Engineer: This site on cytidine deaminase from Reduviidae mixes greasy and aromatic side chains with charges and backbone groups, mostly on loops. How does a 75-residue minibinder cover the greasy parts while satisfying the polar ones?

The target sequence is MNNEFSFIAYNEVDKDIQHLVNESVRMMEFAYCPYSKLKVGAVIETTNGQQYTGCNVENAAYGPTICAERTAIVKAVSCGNQQLSKVAVSAEVESPHVVSPCGICRQVINEFCPKGGDVAVYLTTPKLDKVLVTSIKQLLPYGFPQ

The starting binder is GLADVAGFSPEERYQFERLYQEALEMADLYAARGFFNEKVVEAIAEMVRQSSLGFPERVIDAALRQFRRYWRAYQ

Co-folded model of the target and the binder:
Amino acid sequence: MNNEFSFIAYNEVDKDIQHLVNESVRMMEFAYCPYSKLKVGAVIETTNGQQYTGCNVENAAYGPTICAERTAIVKAVSCGNQQLSKVAVSAEVESPHVVSPCGICRQVINEFCPKGGDVAVYLTTPKLDKVLVTSIKQLLPYGFPQ
Amino acid sequence: GLADVAGFSPEERYQFERLYQEALEMADLYAARGFFNEKVVEAIAEMVRQSSLGFPERVIDAALRQFRRYWRAYQ
């Protein structure tokens, strides 16, 4: 897997992206994660500029768990917005690590990627010291074509 | 459980099962598309690791070891 993700200091990221990332951190407080204890928050922005938030919602049976990214995406689609521009995800892990979307969430993000475009992905922690900048095309194509 | 999960707390057992389930779900998606090779297994393992860095490393390693064992037996 490609480990050449780009970290940018939080205060050097554009203010629009700072806002997106801040909202992903805020969403962690709503997480329902009594089993794993890992709080995850997410925010997506659609190509028309609308933003939708989500947090992880765990289930005791494991499989019915819905990740933060998917929670946000299904909200967007239910409101009629099906083209993603940006995804921000935050999870409580020790710096310098960040949590990337799981493979299922990567596939769901890719489903709503604009034709001929990409979806920017921003990963951070609640410390808001730095942001890992990548994209769904970087995250998914590296994992699937032989 | 096998010896790899002996002594896991309830939280660690949940984390283990969730990671193993994630790996199996990804494998089913790739199998439905006709992908059956060791590169796919490695890619799934890497994605699971990248999505689980908030969990103890021993839990991650145990889940991935179980996934690789299951996939080989399935072949």
């Amino acid at each position: 897997m490609n480990n050449e993700f780009s970290f940018i200091a939080y205060n050097e990221v554009d203010k629009d992206i700072q806002h997106l990332v801040n909202e992903s951190v805020r969403m962690m407080e709503f997480a329902y994660c009594p089993y794993s204890k890992l709080k995850v928050g997410a925010v997506i922005e659609t190509t028309n500029g609308q933003q939708y938030t989500g947090c992880n919602v765990e289930n005791a049976a494991y499989g019915p768990t819905i990740c933060a990214e998917r929670t946000a995406i299904v909200k967007a689609v239910s409101c009629g917005n099906q083209q993603l521009s940006k995804v921000a995800v935050s999870a409580e892990v020790e710096s310098p690590h960040v949590v990337s979307p799981c493979g299922i969430c990567r596939q769901v993000i890719n489903e709503f990627c604009p034709k001929g475009g990409d979806v920017a992905v921003y990963l951070t922690t609640p410390k808001l010291d730095k942001v890992l900048v990548t994209s769904i095309k970087q995250l998914l194509p590296y994992g699937f074509p032989q | 459980g096998l010896a790899d999960v002996a002594g896991f707390s309830p939280e660690e057992r949940y984390q283990f099962e969730r990671l193993y389930q994630e790996a199996l779900e990804m494998a089913d998606l790739y199998a439905a598309r006709g992908f059956f090779n060791e590169k796919v297994v490695e890619a799934i393992a890497e994605m699971v690791r990248q999505s689980s860095l908030g969990f103890p490393e021993r839990v991650i390693d145990a889940a991935l070891r179980q996934f690789r064992r299951y996939w080989r037996a399935y072949q």

Analyst: Every structure and binding outcome here is a computed estimate, and none has been measured. Each mutant is compared with the parent sequence, the best binder up to that point. Edits are always in the binder.

Engineer: Explain what tyrosine in place of Glu11, methionine in place of Tyr14 and lysine in place of Glu17 do to binding.

Analyst: They impair predicted binding, and the mutant has no reliable placement. In the parent sequence, Glu11 forms a salt bridge with target Lys37, Glu17 touches target Tyr62, and Tyr14 nestles among target Tyr35, Ser36, Asn59, Ala60 and Tyr62. Methionine probably cannot replace that broad ring.

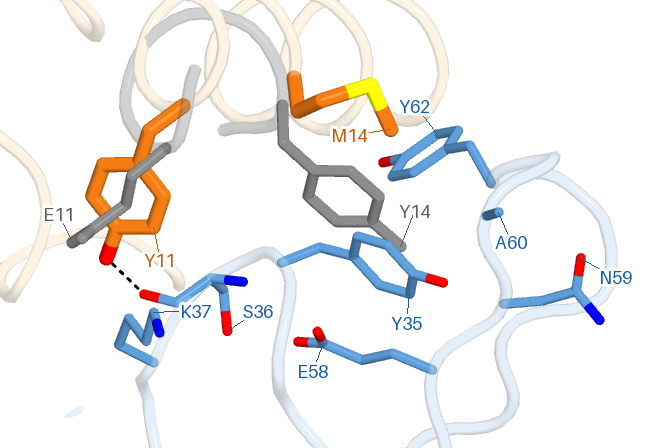
Methionine in place of Tyr14 and tyrosine in place of Glu11 near target Tyr35, Lys37 and Tyr62, with old side chains gray, new ones orange and target residues blue. Dashes in these pictures mark polar contacts in a single prediction; the text goes by what most predictions agree on, which may be fewer bonds.

Engineer: What's the verdict on arginine in place of Tyr14, phenylalanine in place of Arg18 and isoleucine in place of Ala45?

Analyst: Unfavourable, with much weaker predicted binding and an uncertain pose. The edits remove Tyr14's hydrogen bond to the backbone of target Asn59 and Arg18's salt bridge with target Glu58. Ala45 has no stable contact to lose.

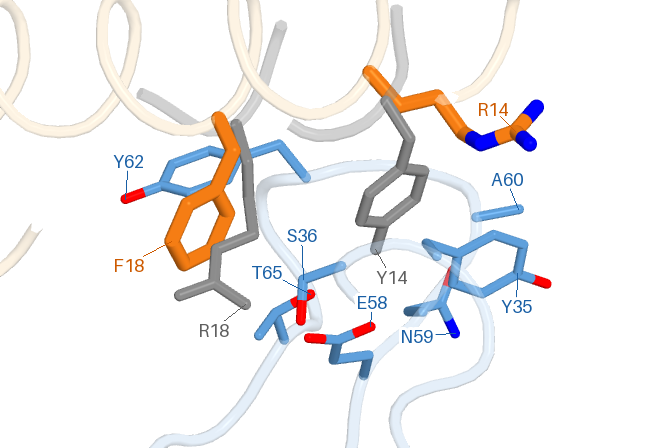
Arginine in place of Tyr14 and phenylalanine in place of Arg18, by target Glu58, Asn59 and Tyr62.

Engineer: Would isoleucine in place of Glu25, glutamine in place of Met47 and isoleucine in place of Phe55 raise or lower binding?

Analyst: Lower it sharply, the predictions say, with no dependable complex. Met47 lies against target Arg106 and Phe55 against target Ser36 and Leu38, while Glu25 only grazes the surface. Losing nonpolar coverage may be the cost.

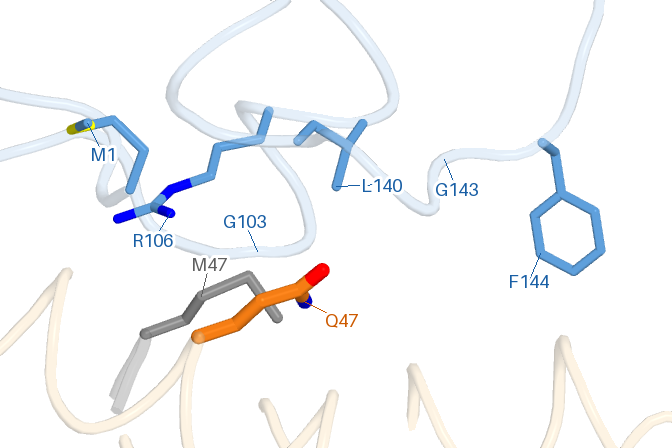
Glutamine in place of Met47, near target Arg106 and Leu140.

Engineer: Do tryptophan in place of Met26, leucine in place of Phe35 and glutamate in place of Lys39 reduce affinity?

Analyst: Yes, predicted affinity falls steeply, and the docking is unresolved. Only Met26 has steady contacts, with target Gly103 and Ile104, where a rigid indole might be too bulky.

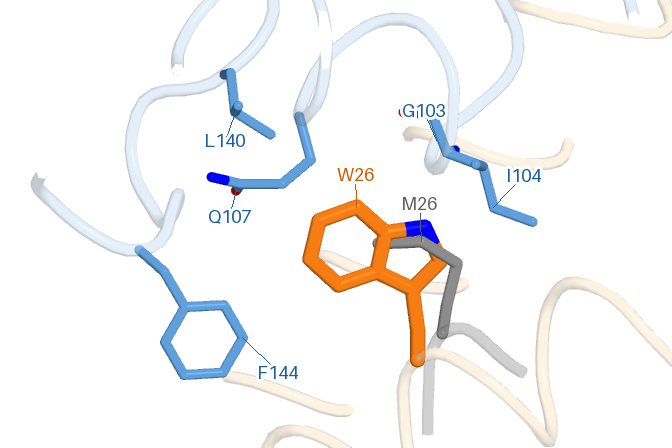
Tryptophan in place of Met26, beside target Gly103 and Ile104.

Engineer: In which direction does valine in place of Ser51 push binding?

Analyst: Far downward in the prediction, leaving no trustworthy pose. Ser51 sits against target Cys102. This lone edit suggests that the spot has little room for a branched side chain, or needs the hydroxyl.

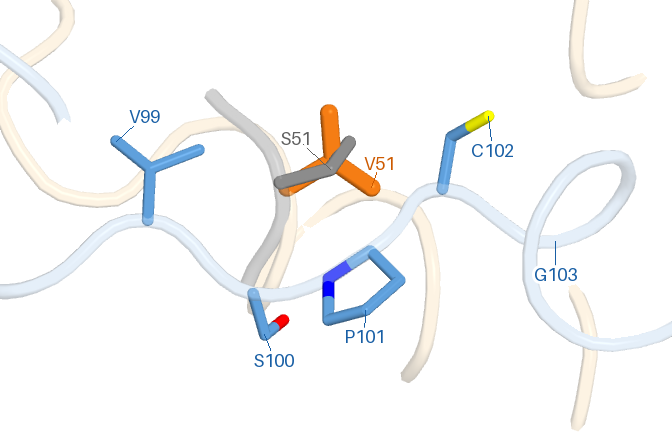
Valine in place of Ser51, by target Pro101 and Cys102.

Engineer: Explain the effect of aspartate in place of Phe35, asparagine in place of Ala43, isoleucine in place of Gln50 and arginine in place of Gly54.

Analyst: They greatly impair predicted binding, and no clear arrangement emerges. Gln50 hydrogen-bonds to target Arg106 and, backbone to backbone, to target Ser100. Isoleucine has no polar side chain to offer. The other three positions make little or no contact.

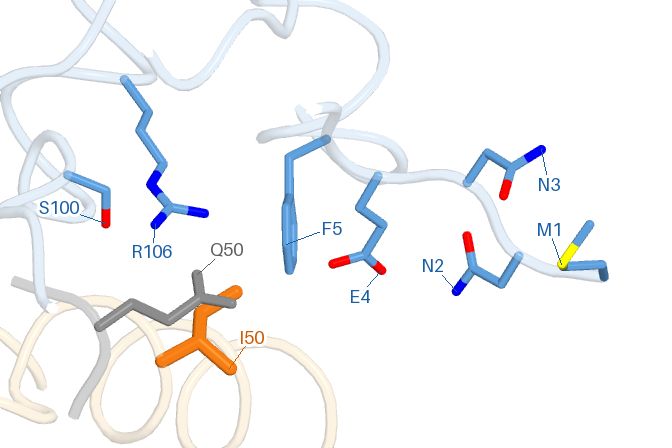
Isoleucine in place of Gln50, near target Ser100 and Arg106.

Engineer: What's the verdict on methionine in place of Glu11, alanine in place of Tyr14, phenylalanine in place of Met26 and lysine in place of Ala43?

Analyst: Strongly unfavourable for predicted binding, with the placement in doubt. Alanine would leave Tyr14's niche largely empty, and methionine cannot form a salt bridge with target Lys37. The four effects cannot be separated.

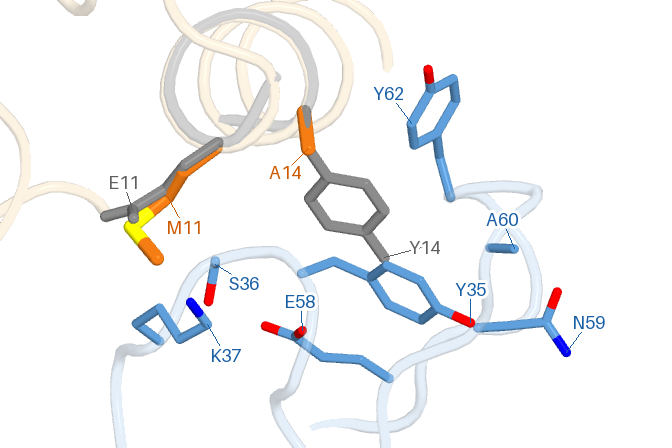
Alanine in place of Tyr14 and methionine in place of Glu11, overlaid on the earlier design's pose near target Tyr35, Lys37 and Tyr62.

Engineer: Would leucine in place of Glu46 be expected to raise or lower binding?

Analyst: Raise it, most likely, and this mutant becomes the parent sequence. Glu46 touches target Met1, whereas leucine has no lasting contact. Elsewhere, binder Phe35 now meets target Tyr142. Leucine may steady the second helix, but its own contacts do not explain the gain.

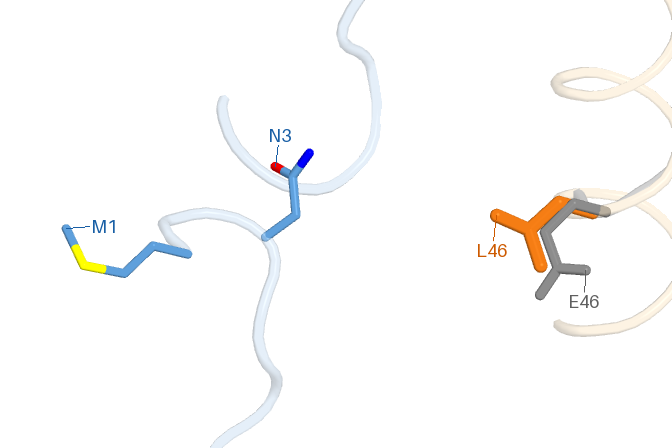
Leucine in place of Glu46, near target Met1 and Asn3.

Engineer: Do glutamine in place of Glu11, methionine in place of Arg18 and tyrosine in place of Phe55 reduce affinity?

Analyst: No, predicted affinity increases, and all three carry forward. Gln11 keeps the contacts with target Ser36 and Lys37, and Tyr55 those with target Ser36 and Leu38. Met18 gives up the salt bridge to target Glu58 and only brushes that area. The bridge looks dispensable, though the source of the gain is unclear.

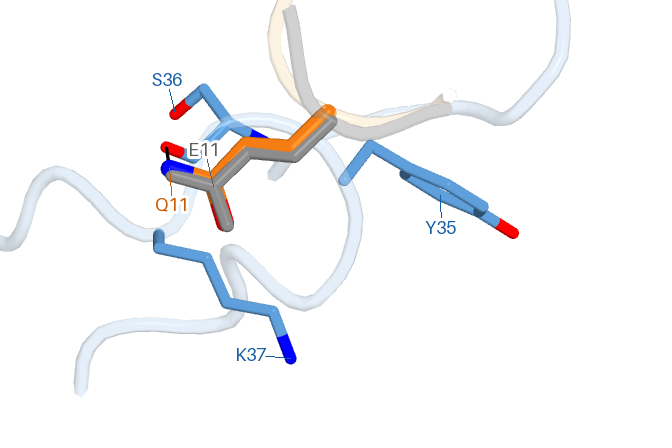
Glutamine in place of Glu11, beside target Ser36 and Lys37.

Engineer: Which way do alanine in place of Gln21, tyrosine in place of Arg33, asparagine in place of Lys39 and arginine in place of Gln50 push binding?

Analyst: Steeply downward by prediction, without a settled pose. Gln21 rests on target Tyr62, Arg33 rests on target Phe144, and Lys39 skims target Tyr142. Arg50 would bring a positive charge near target Arg106, so repulsion may contribute.

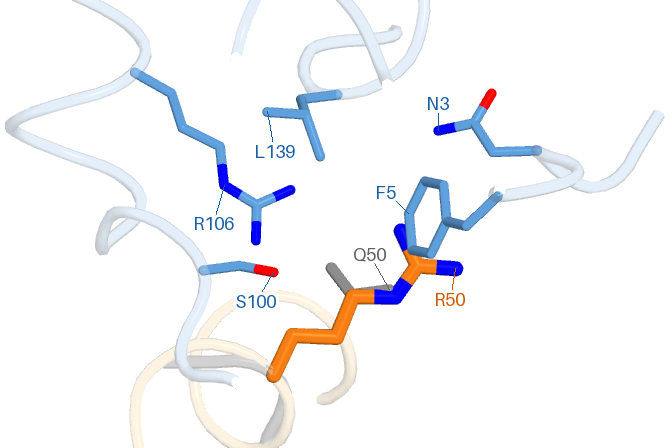
Arginine in place of Gln50, overlaid on the earlier design's pose near target Ser100 and Arg106.

Engineer: Explain what threonine in place of Gln15, phenylalanine in place of Glu25, isoleucine in place of Gln50 and alanine in place of Gly54 do.

Analyst: They severely impair predicted binding, and the binder's position is uncertain. Gln15 hydrogen-bonds to the backbone of target Ser36, and Glu25 leans on target Ile104. Replacing both glutamines puts polar links in two regions at risk.

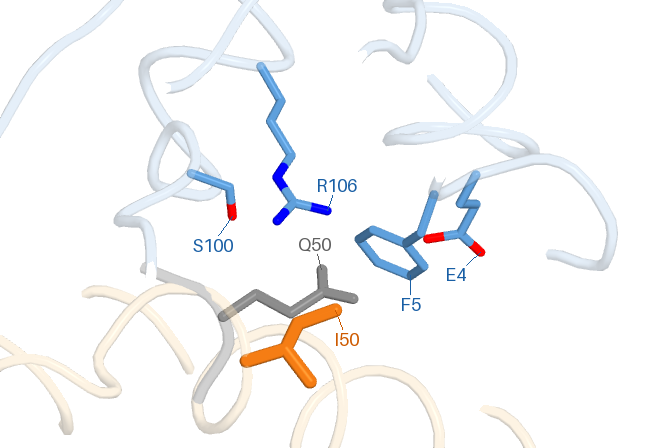
Isoleucine in place of Gln50, by target Phe5, Ser100 and Arg106.

Engineer: What's the verdict on asparagine in place of Met26, tyrosine in place of Met47, asparagine in place of Ser51 and tryptophan in place of Tyr55?

Analyst: Unfavourable, with far weaker computed binding and no credible docking. Asn26 is polar where methionine covers target Ile104. The other three enlarge side chains already touching target Arg106, Cys102 and Leu38, respectively, so crowding is plausible.

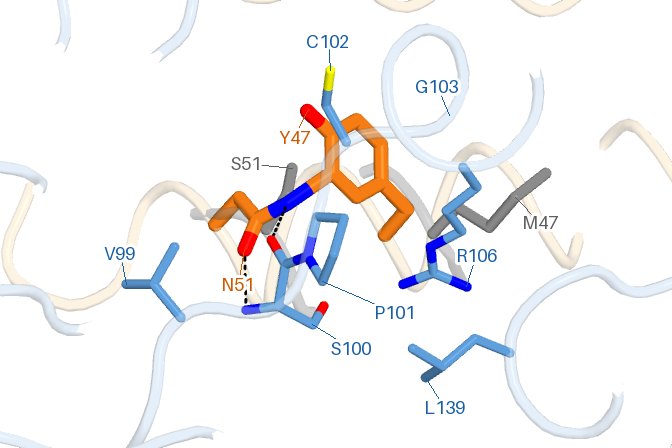
Tyrosine in place of Met47 and asparagine in place of Ser51, near target Cys102 and Arg106.

Engineer: Would alanine in place of Leu19, glycine in place of Ala23, isoleucine in place of Leu53 and alanine in place of Gly54 raise or lower binding?

Analyst: Raise it, according to the predictions, so all four join the parent sequence. Ile53 keeps target His97 and adds target Val99. Ala54 settles against target Leu38 and Val93, which glycine scarcely reaches. Positions 19 and 23 stay off the interface. Binder Tyr14 gains target Glu58 and binder Met47 gains target Leu140, while binder Tyr55 loses target Ser36. A snugger nonpolar fit in the loop may help, but no edit is isolated.

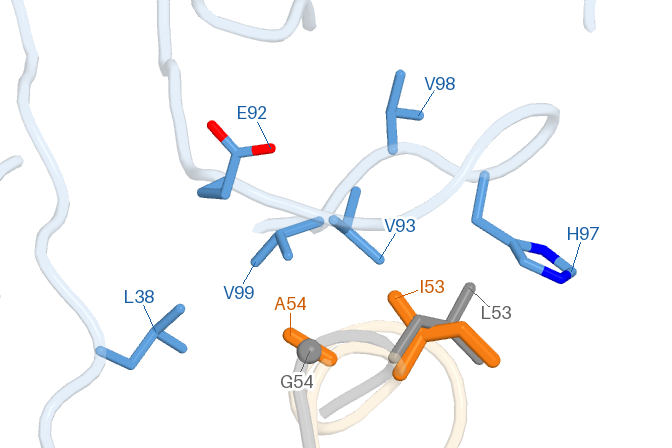
Isoleucine in place of Leu53 and alanine in place of Gly54, by target Leu38, Val93, His97 and Val99.

Engineer: Does isoleucine in place of Gln50, on its own, reduce affinity?

Analyst: Yes, predicted affinity drops greatly. The hydrogen bonds to target Ser100 and Arg106 both vanish, leaving glancing contacts, and binder Met47 loses target Leu140. Glutamine's amide apparently helps hold the backbones together too. This edit may account for much of the loss in the earlier mutants containing it.

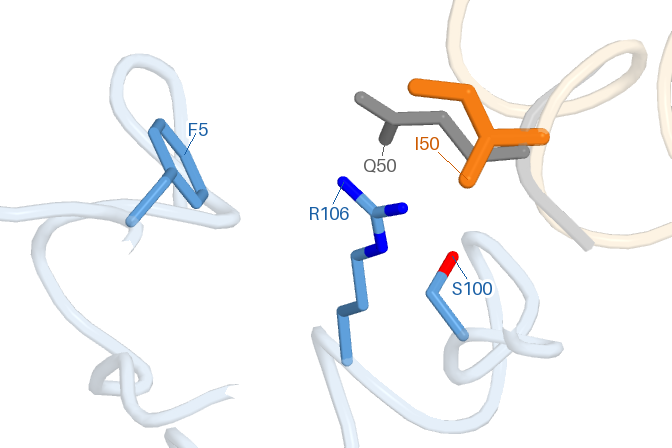
Isoleucine in place of Gln50, with target Phe5, Ser100 and Arg106.

Engineer: In which direction do glutamate in place of Gln11, histidine in place of Tyr14, tryptophan in place of Met26 and methionine in place of Ile53 push binding?

Analyst: Far downward in the prediction, with no convincing pose. Tyr14 now hydrogen-bonds to target Thr65 as well as Asn59, and the shorter histidine may not span both. Packing at target Ile104 and Val99 could also suffer.

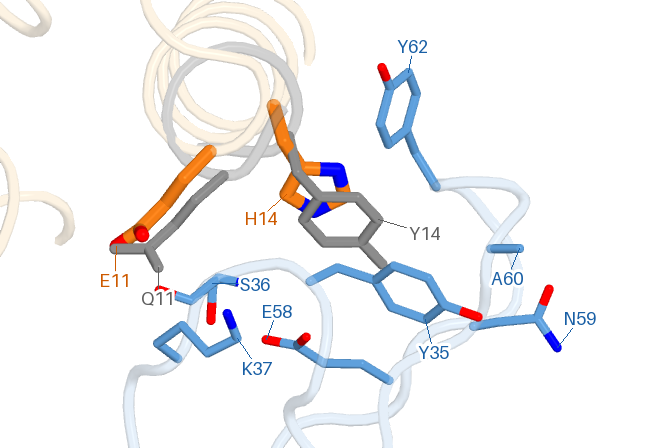
Histidine in place of Tyr14 and glutamate in place of Gln11, near target Lys37, Asn59 and Tyr62.

Engineer: Explain what aspartate in place of Gln11, serine in place of Glu22, tryptophan in place of Leu29 and arginine in place of Gln50 do.

Analyst: They greatly impair predicted binding. Asp11 gains a salt bridge with target Lys37 but leaves target Ser36, and Trp29 adds target Gln107 to its contact with target Phe144. Ser22 keeps the hydrogen bond to target Gly103 but loses target Cys102. Arg50 keeps the backbone bond to target Ser100 but loses the bond to target Arg106, probably because both arginines are donors. The new contacts seem not to compensate.

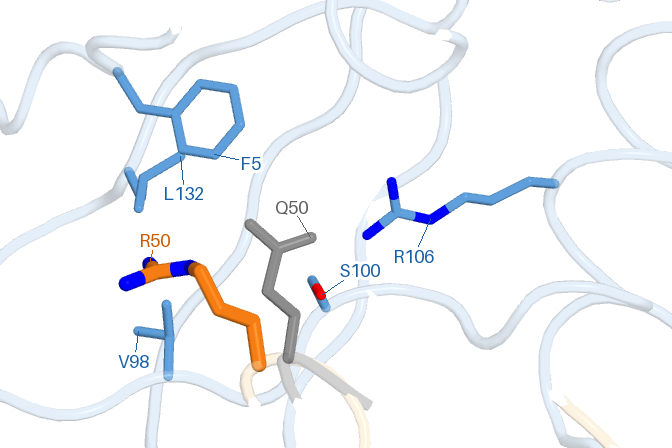
Arginine in place of Gln50, beside target Ser100 and Arg106.

Engineer: What's the verdict on methionine in place of Tyr14, glutamine in place of Glu22 and valine in place of Met26?

Analyst: Unfavourable, with weaker predicted binding. Met14 retains only target Tyr35 and Tyr62 and loses both hydrogen bonds. Gln22 still touches target Cys102 but drops the bond to target Gly103's backbone, while Val26 keeps methionine's partners. The missing hydrogen bonds are a likely cause.

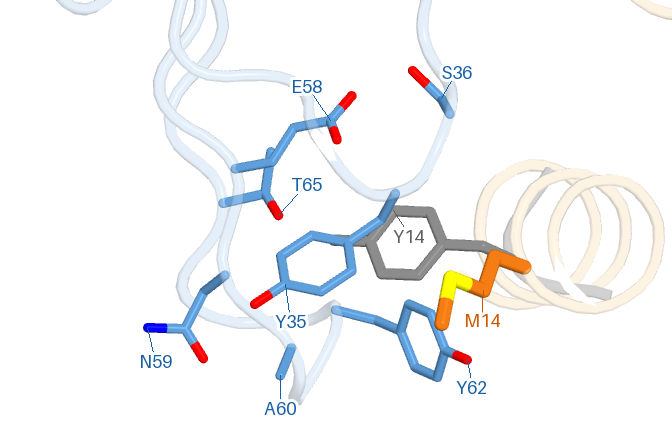
Methionine in place of Tyr14, among target Tyr35, Asn59, Tyr62 and Thr65.

Engineer: Would tyrosine in place of Glu17 be expected to raise or lower binding?

Analyst: Neither; predicted binding is about the same, so the parent sequence stays. Both side chains lie against target Tyr62, suggesting a tolerant position, though binder Tyr30 loses its packing against target Phe144.

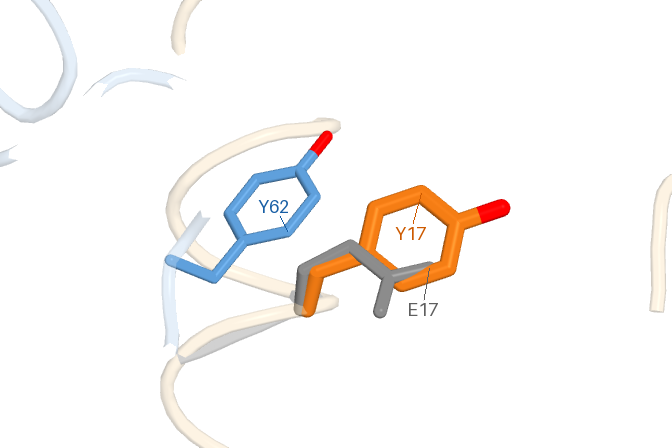
Tyrosine in place of Glu17, beside target Tyr62.

Engineer: Which design comes out best?

Analyst: The one carrying Gln11, Met18, Ala19, Gly23, Leu46, Ile53, Ala54 and Tyr55. It is predicted to bind far better than the start, with a confidently modelled interface.

Its sequence is GLADVAGFSPQERYQFEMAYQEGLEMADLYAARGFFNEKVVEAIALMVRQSSIAYPERVIDAALRQFRRYWRAYQ

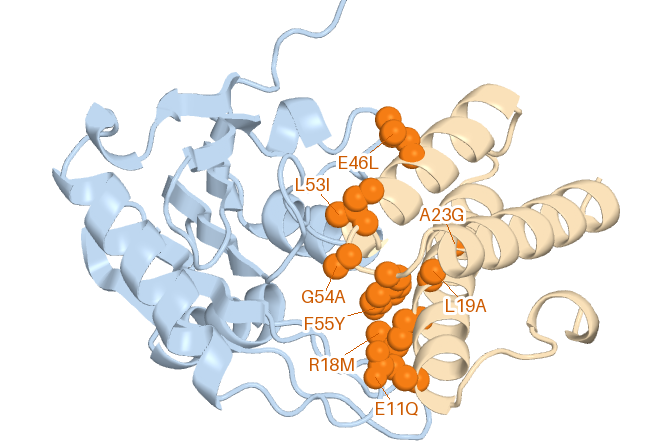
The whole final complex, with the target pale blue, the binder pale orange and side chains that differ from the start as orange spheres.

Engineer: So what does this target want from a binder?

Analyst: The predictions favour glutamine at binder position 50, bonded to target Ser100 and Arg106, and a small serine at 51 against target Cys102. Single edits support both. They also favour binder Tyr14 for its ring and hydrogen bonds, although it is only ever changed alongside other residues.

In the model, binder Gln15, Glu22 and Tyr30 bond to the target backbone. Nonpolar coverage comes from binder Met26 on target Ile104, Met47 on target Leu140, and Ile53, Ala54 and Tyr55 around target Val99, Val93 and Leu38. Binder Leu29, Tyr30, Arg33 and Phe35 cover target Tyr142 and Phe144. Leucine is preferred to glutamate at binder position 46, and positions 11 and 18 need no charge.

The predictions argue against isoleucine or arginine at 50 and valine at 51, and less certainly against replacing Tyr14 or putting an aromatic ring at 26.